An exposed strand poses a mixed chemical problem: its backbone offers hydrogen bonds that demand precise alignment, while its side chains present both charge and hydrocarbon. The target here, a Ger(x)C family spore germination C-terminal domain-containing protein from Paenibacillus, offers such a strand beside a helix. Its partner is a 63-residue minibinder. All structures and binding effects are computed rather than measured, and may be mistaken.

Target sequence: MDSEKIKMVLSPNETRLYNLLSRSNLRTNLPAHTEGVMYQYYTERSSSDYKILNTESGKATIRYHIKIKGILEESSSPDLVTHSKLKKIQTAGEKELEDDISALLKKIHKSGLDPFGWGLHYGARHFNNDTEMEVWKDLYAGLDFQVEADVNIKYSGLIK

Starting binder: DNLMIIIDIEGESDPKDIDEIIEVIEEAAELGASQLIMRVKEKLREKAREIAEEYGIEVIFLQ

Predicted starting complex, target first:
């Protein structure tokens, strides 16, 4: 097989996260590991956006913000779920999502590809700049990423 | 599973380029890919999509 044509392979989990970032309102299941248990939550609503920051300094940062409204899957809980436990699940889910998305963005950046269209977004904000392709090429090389997830999970089986 | 493969093909519309697209899509199918991101000249995009759909693969084109 000639692997020179294949630039990057995303695992099923990485593909799910890629789609979470590139589509509005992706409905999927995501994990939250806390206290030795893997919980699963369903993304009833999801959205993501990003901003390109610090471009005037010559070292750009792409900051992603992900918002999820989720439903905890009852079959994923071996114990009764209190309000305190649900909050722990939410916090663990946010951290895990932030870490996994950060790793995905770094993997894509290392490949040299721009499937999210970061360069097009940059170019749209810098019209009338004949050298914008050269500027973006330099910025791309030094890109840094920040990821913030806001996960809100509900569960109808809460115990007070 | 939703495996994604990103591929860069810059061929024109001659038969050699079509064969290359088929080979890559077949490789993606063997790897279990459900989605494929490709850079393909505009003339070849509809054909690439048609071929990939025969394997149940969704194609997204890079600009």
């Amino acid at each position: 097989m000639d692997s020179e044509k294949i630039k990057m392979v995303l695992s099923p989990n990485e593909t799910r996260l890629y789609n979470l970032l590139s589509r509005s309102n992706l409905r999927t299941n995501l994990p939250a590991h806390t206290e030795g248990v893997m919980y699963q939550y369903y993304t009833e609503r999801s959205s993501s956006d990003y901003k390109i920051l610090n471009t005037e300094s010559g070292k750009a940062t792409i900051r992603y913000h992900i918002k999820i409204k989720g439903i905890l899957e009852e079959s994923s809980s071996p114990d009764l779920v209190t309000h305190s436990k649900l909050k722990k699940i939410q916090t663990a889910g946010e951290k895990e999502l932030e870490d996994d998305i950060s790793a995905l963005l770094k993997k894509i950046h290392k490949s040299g590809l721009d499937p999210f269209g970061w360069g097009l977004h940059y170019g749209a904000r810098h019209f009338n700049n004949d050298t914008e392709m050269e500027v973006w090429k330099d910025l791309y090389a030094g890109l840094d990423f920040q990821v913030e997830a806001d996960v809100n999970i509900k569960y109808s089986g809460l115990i007070k | 599973d939703n495996l994604m493969i990103i591929i860069d093909i810059e061929g024109e519309s001659d038969p050699k380029d079509i064969d290359e697209i088929i080979e890559v899509i077949e490789e993606a199918a063997e790897l279990g890919a459900s989605q494929l991101i490709m850079r393909v000249k505009e003339k070849l995009r509809e054909k690439a999509r048609e071929i990939a759909e025969e394997y149940g693969i969704e194609v997204i084109f890079l600009q």

In the starting model, the binder's first strand pairs with the target strand from Lys5 to Leu10. Its first helix rests against that strand, and its second strand reaches target Tyr18, Asn19 and Arg23. Each step makes swaps in the binder and is compared with the parent sequence, the best design up to that point.

In step 1, tyrosine in place of Glu27, with leucine in place of Ile37, is predicted to be roughly neutral for binding. On the first helix, Tyr27 still touches target Ile6 and also reaches target Met1. On the second strand, position 37 trades target Tyr18 for Pro115. These rearranged contacts bring no evident net gain, and the parent sequence stands.

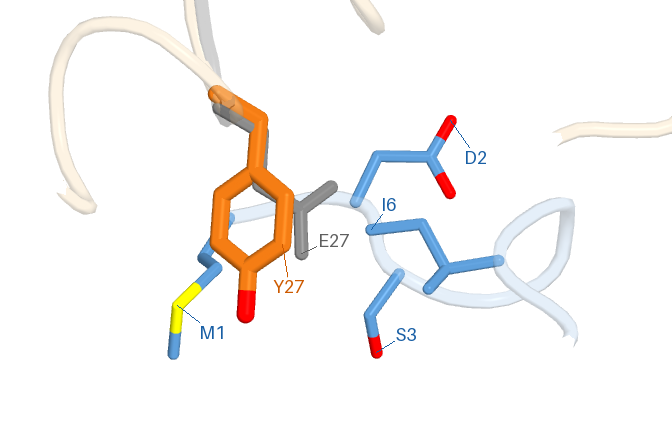
Tyrosine in place of Glu27, with the old side chain gray, the new one orange, and target Met1, Asp2, Ser3 and Ile6 blue. These views use one predicted model apiece and draw its polar contacts as dashes; the discussion ignores those that don't recur across predictions.

In step 2, the change to isoleucine in place of Leu3 and aspartate in place of Leu31 seems to help predicted binding. Position 3, on the first strand, moves from target Val9 and Ser11 to Pro12. Leu31, on the first helix, only grazes target Ile6, whereas Asp31 forms a salt bridge with target Lys7. The first strand gains packing elsewhere, while the helix loses some. Charge pairing plausibly contributes, although neither swap is tested alone. Both are carried forward.

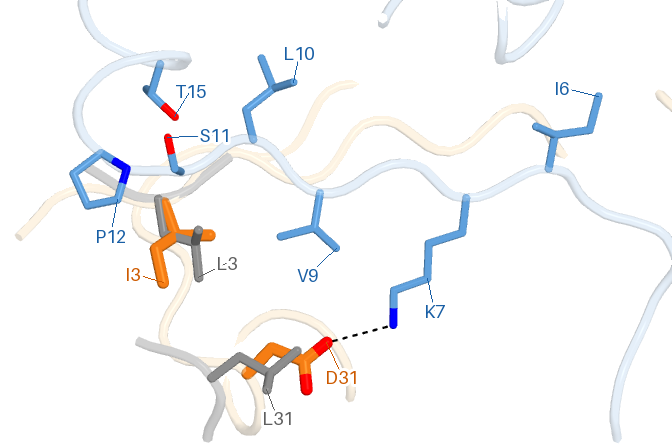
Isoleucine in place of Leu3 and aspartate in place of Leu31, with target Ile6, Lys7, Val9, Ser11 and Pro12.

In step 3, tyrosine in place of Ile6, with glutamate in place of Asp8, seems to diminish predicted affinity greatly. The variant cannot be placed reliably on the target. In the parent sequence, Ile6 nestles among target Met8, Leu10, Leu113 and Pro115, and Asp8 pairs its backbone with target Ile6. A bulky phenol may fit that nonpolar patch poorly, though the longer acid could also matter.

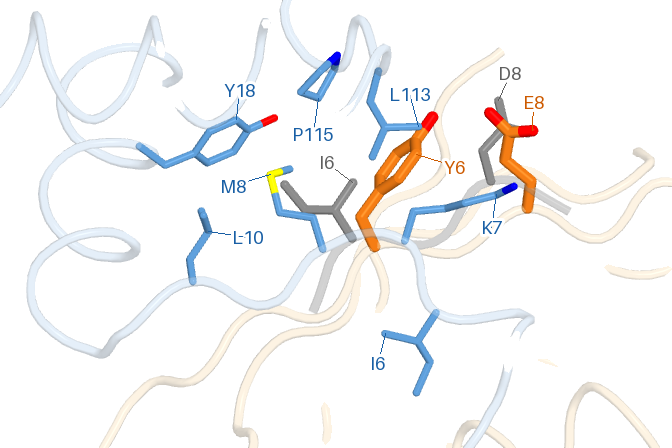
Tyrosine in place of Ile6 and glutamate in place of Asp8, with target Ile6, Met8, Leu10, Leu113 and Pro115.

Step 4 puts leucine in place of Asp8 and methionine in place of Gln63, and the variant's affinity is estimated to be lower than that of the parent sequence. Leu8 still touches target Leu113 but loses the backbone hydrogen bond to target Ile6. At the terminus, contact with target Leu120 becomes marginal, and binder Ile6 also leaves target Pro115. The added hydrocarbon apparently does not repay the looser fit.

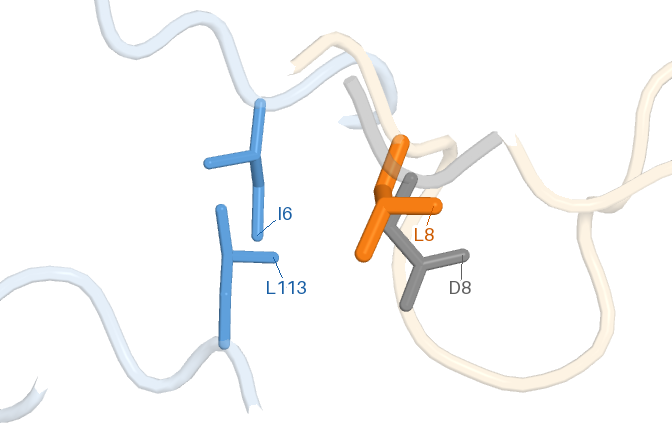
Leucine in place of Asp8, with target Ile6 and Leu113.

With leucine in place of both Ile6 and Ile9 in step 5, the binder's modelled hold on the target is weaker. Leu6 keeps the same nonpolar partners and the backbone bond to target Met8, and Leu9 still lies against target Lys5. The contacts do not explain the loss, although isoleucine generally favors strand geometry more than leucine does.

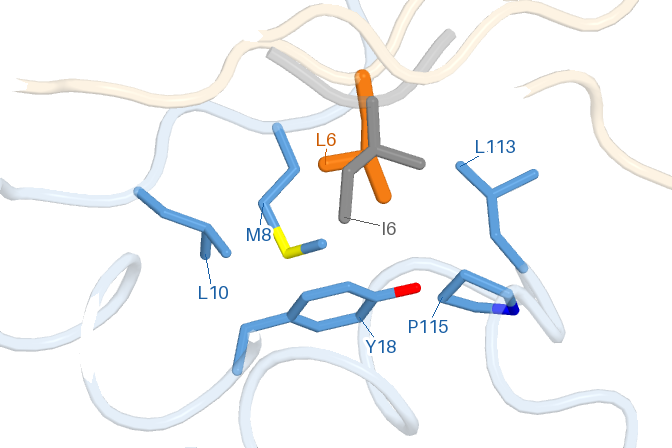
Leucine in place of Ile6, with target Met8, Leu10, Tyr18, Leu113 and Pro115.

For step 6, glutamine in place of both Ile3 and Glu27, the computed binding verdict is strongly unfavorable, and no dependable complex emerges. In the parent sequence, Ile3 rests on target Pro12, while Glu27 forms salt bridges with target Lys5 and Lys7. Glutamine makes the former position polar and the latter uncharged, and either effect could be costly.

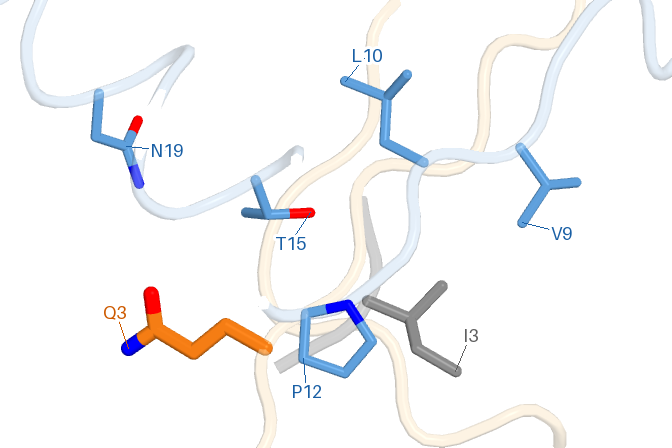
Glutamine in place of Ile3, with target Val9, Leu10, Pro12 and Thr15.

In step 7, the change to glutamate in place of Asp1 and arginine in place of Glu58 seems to hurt predicted binding severely, leaving the binder's position uncertain. In the parent sequence, Asp1 touches target Pro12, and Glu58, on the third strand, forms a salt bridge with target Arg23. Setting arginine against arginine is the likelier cause, but the conservative terminal swap cannot be excluded.

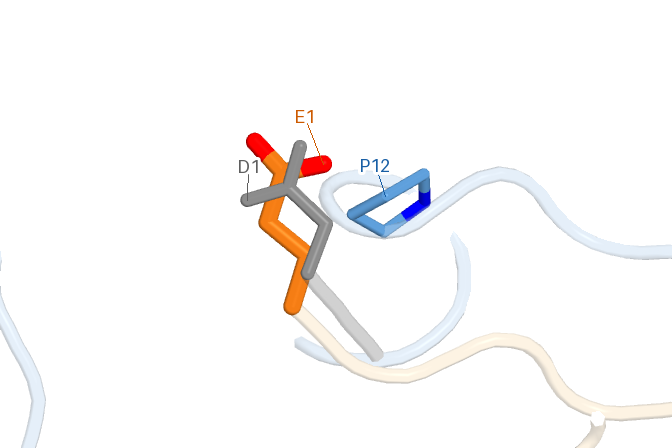
Glutamate in place of Asp1, with target Pro12.

In step 8, methionine in place of Ile5, with leucine in place of Asp8, seems to diminish modelled affinity. Position 5 keeps target Val9 but loses target Lys7. The backbone of Leu8 bonds to target Met8 instead of target Ile6, and binder Ile6 again parts from target Pro115. Both Leu8 variants thus alter strand pairing, which suggests, without proving, that leucine unsettles this position.

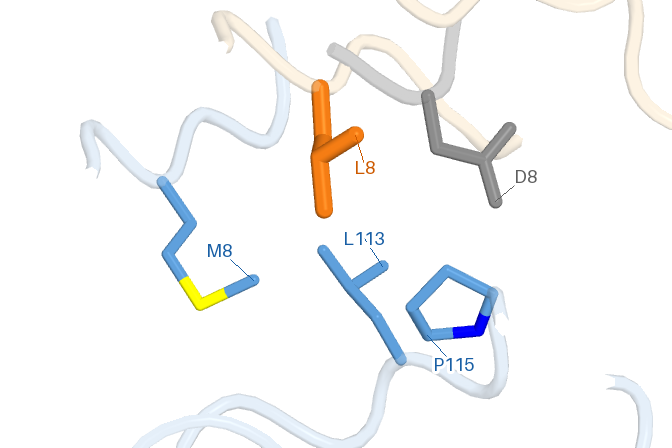
Leucine in place of Asp8, with the old binder laid onto the new pose beside target Met8, Leu113 and Pro115.

With tyrosine in place of Met4 and methionine in place of Ile6 in step 9, the binder's predicted hold is far weaker, and the model settles on no trustworthy arrangement. Met4 of the parent sequence pairs with the backbone of target Leu10 and fits among target Leu10, Thr15 and Tyr18, next to the patch that binder Ile6 covers. A rigid ring may crowd this space, especially with the neighboring side chain also reshaped.

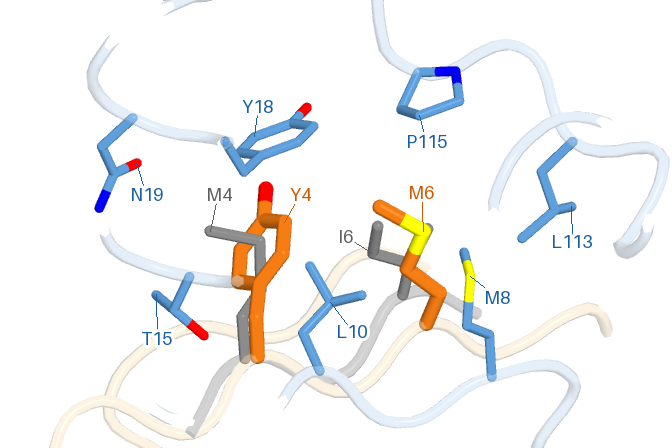
Tyrosine in place of Met4 and methionine in place of Ile6, with target Met8, Leu10, Thr15, Tyr18 and Pro115.

For step 10, valine in place of Met4 and tyrosine in place of Asp8, the predicted binding verdict is strongly unfavorable. Without a credible bound structure, only the old contacts offer clues. Valine may be too short to fill the space by target Thr15 and Tyr18, and tyrosine may disturb strand pairing near target Leu113.

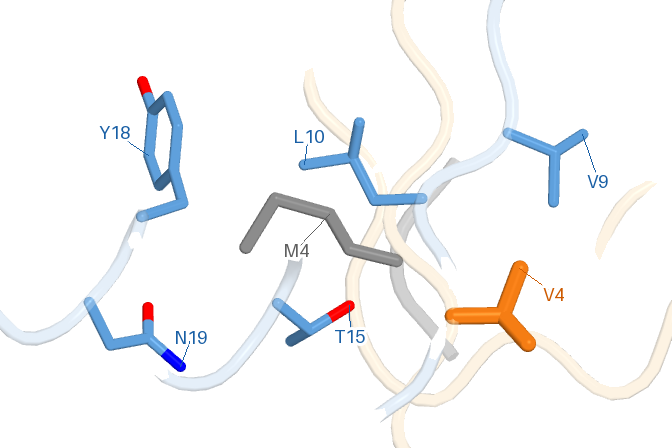
Valine in place of Met4, with the variant laid onto the earlier design's pose beside target Leu10, Thr15 and Tyr18.

In step 11, leucine in place of Met4, with valine in place of Ile5, is predicted to be highly favorable for binding. Leu4 preserves methionine's hydrogen bonds and packing around target Leu10, Thr15 and Tyr18. Val5 keeps target Val9 but releases target Lys7, and binder Ile6 loses target Leu10. These contacts do not account for the gain, though leucine may fill the same space with less flexibility to surrender. Both swaps enter the parent sequence.

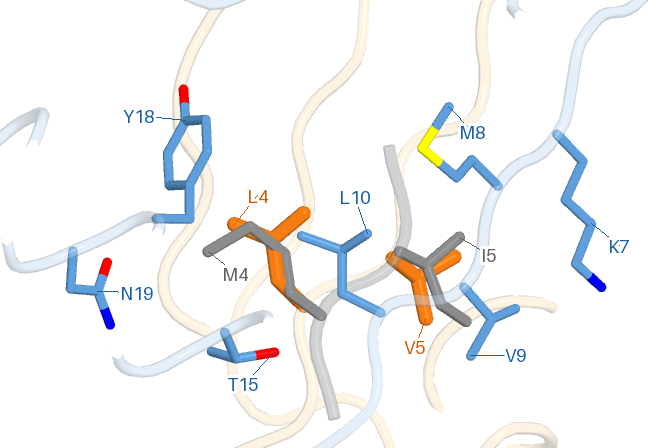
Leucine in place of Met4 and valine in place of Ile5, with target Lys7, Val9, Leu10, Thr15 and Tyr18.

In step 12, the change to valine in place of Ile7 and asparagine in place of Glu12 seems to hurt computed binding badly. Val7 still meets target Lys5 and Lys7, and loop position 12 has no lasting target contact in either form. Binder Val5 gains target Lys7, while binder Glu10 presses close to target Glu4. Repulsion between these acids may contribute, but is an uncertain explanation for so large a loss.

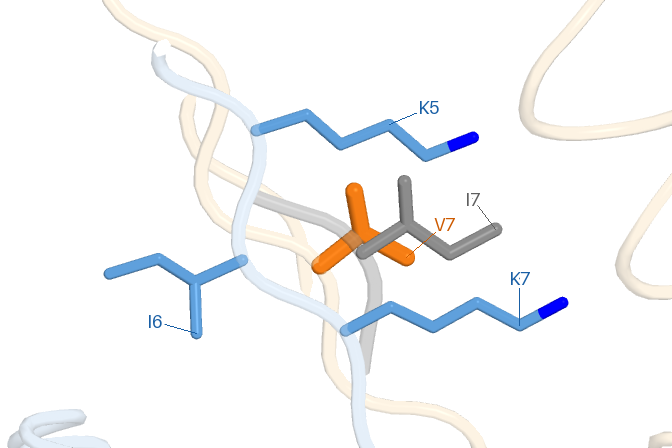
Valine in place of Ile7, with target Lys5, Ile6 and Lys7.

In step 13, leucine in place of Ile6, with glycine in place of Ser13, seems to diminish predicted affinity. Leu6 gains target Lys7 and loses target Pro115. The backbone of binder Asp8 switches from target Ile6 to Lys5, and binder Glu27 loses its salt bridge to that lysine. The strand appears to shift. Position 13 makes no steady contact, although glycine could loosen its loop.

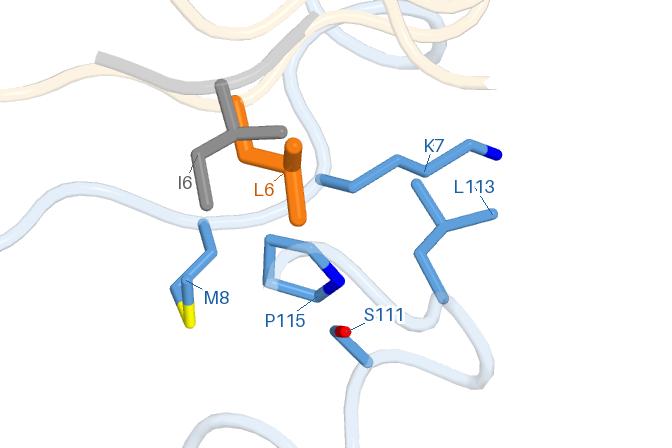
Leucine in place of Ile6, with target Lys7, Met8, Ser111, Leu113 and Pro115.

Step 14 puts histidine in place of Ile9 and proline in place of Gly11, and affinity is estimated to be higher than that of the parent sequence. Ile9 by now only brushes target Glu4 and Lys5, whereas His9 settles against that lysine. Pro11, like glycine, has no persistent target contact but may stiffen the loop after the strand. Either could supply the benefit, and both are kept.

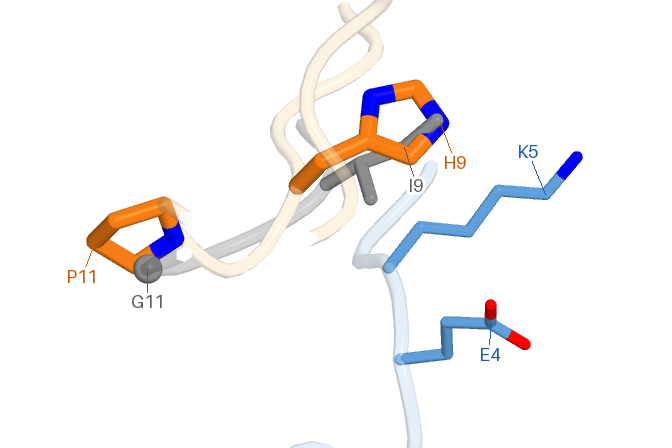
Histidine in place of Ile9 and proline in place of Gly11, with target Glu4 and Lys5.

With leucine in place of His9 and tyrosine in place of Arg45 in step 15, the binder's expected hold is much weaker. Leu9 still touches target Lys5, and position 45, on the second helix, engages the target in neither form. However, the backbone of binder Asp8 again switches from target Ile6 to Lys5, and binder Ile6 loses target Pro115. Altered strand alignment may underlie the loss.

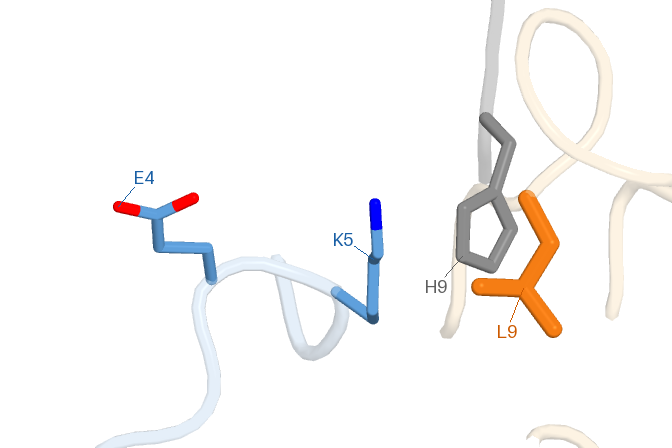
Leucine in place of His9, with target Glu4 and Lys5.

For step 16, phenylalanine in place of Glu27 and glutamate in place of Ile37, the modelled binding verdict is strongly unfavorable, with no well-defined complex. Phenylalanine cannot reproduce the salt bridges to target Lys5 and Lys7, and glutamate puts charge where isoleucine meets the ring of target Tyr18. Either mismatch could be responsible.

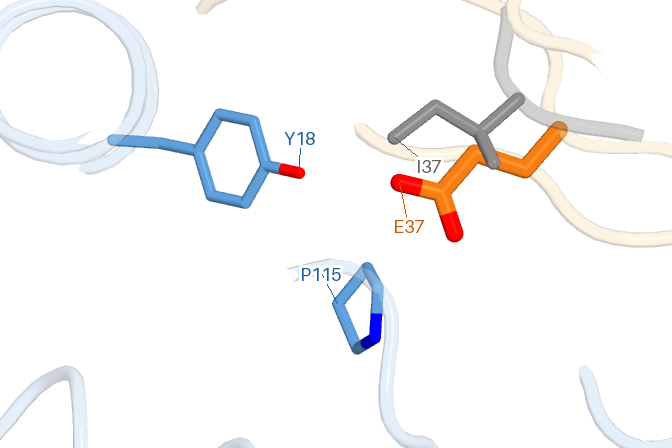
Glutamate in place of Ile37, with the variant laid onto the earlier design's pose beside target Tyr18 and Pro115.

In step 17, methionine in place of Ile6, with lysine in place of Glu10, is predicted to be about neutral for binding. Met6 retains target Met8, Leu113 and Pro115. Lys10 keeps the backbone bond to target Glu4 but loses the packing there. The parent sequence stands. Methionine's acceptability here points toward Tyr4 as the difficulty in step 9, although the backgrounds differ.

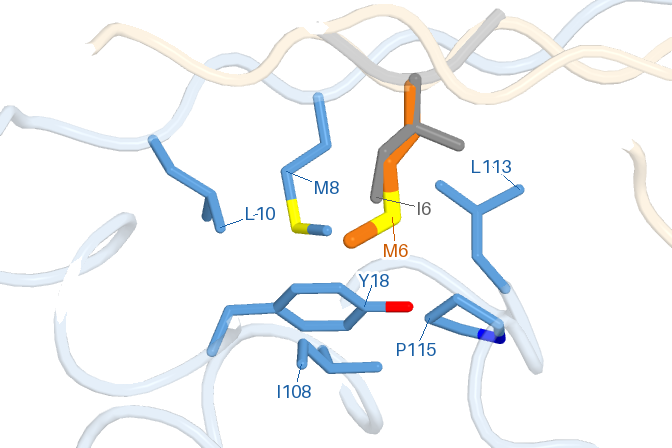
Methionine in place of Ile6, with target Met8, Leu10, Ile108, Leu113 and Pro115.

The best design comes from step 14 and is predicted to bind far better than the start, with a confidently modelled interface. It carries Ile3, Leu4, Val5, His9, Pro11 and Asp31.

Final binder: DNILVIIDHEPESDPKDIDEIIEVIEEAAEDGASQLIMRVKEKLREKAREIAEEYGIEVIFLQ

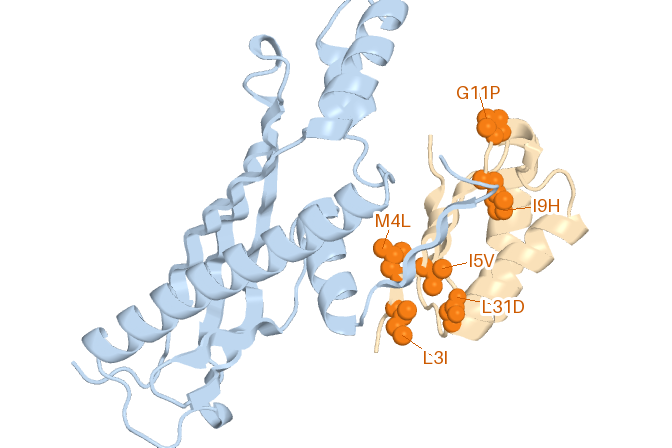
The whole final complex, with the target pale blue, the binder pale orange, and side chains that differ from the start as orange spheres.

The predictions favor a binder whose positions 4, 6, 8 and 10 pair their backbones with target Leu10, Met8, Ile6 and Glu4, respectively. Aliphatic side chains suit most of this strand: Ile3 against target Pro12, Leu4 by target Thr15 and Tyr18, Val5 on target Val9, Ile6 (or perhaps methionine) by target Leu113 and Pro115, and Ile7 along target Lys7. Asp8, His9 and Pro11 are favored toward the loop. Around the strand, the models prefer acids at 27 and 31 facing the target's lysines, an acid at 58 facing target Arg23, and a nonpolar residue at 37. Because swaps come in pairs, individual blame is uncertain, but the predictions argue against tyrosine at 4, 6 or 8, leucine at 6, 8 or 9, valine at 4 or 7, and giving up salt bridges or making the nonpolar contacts polar.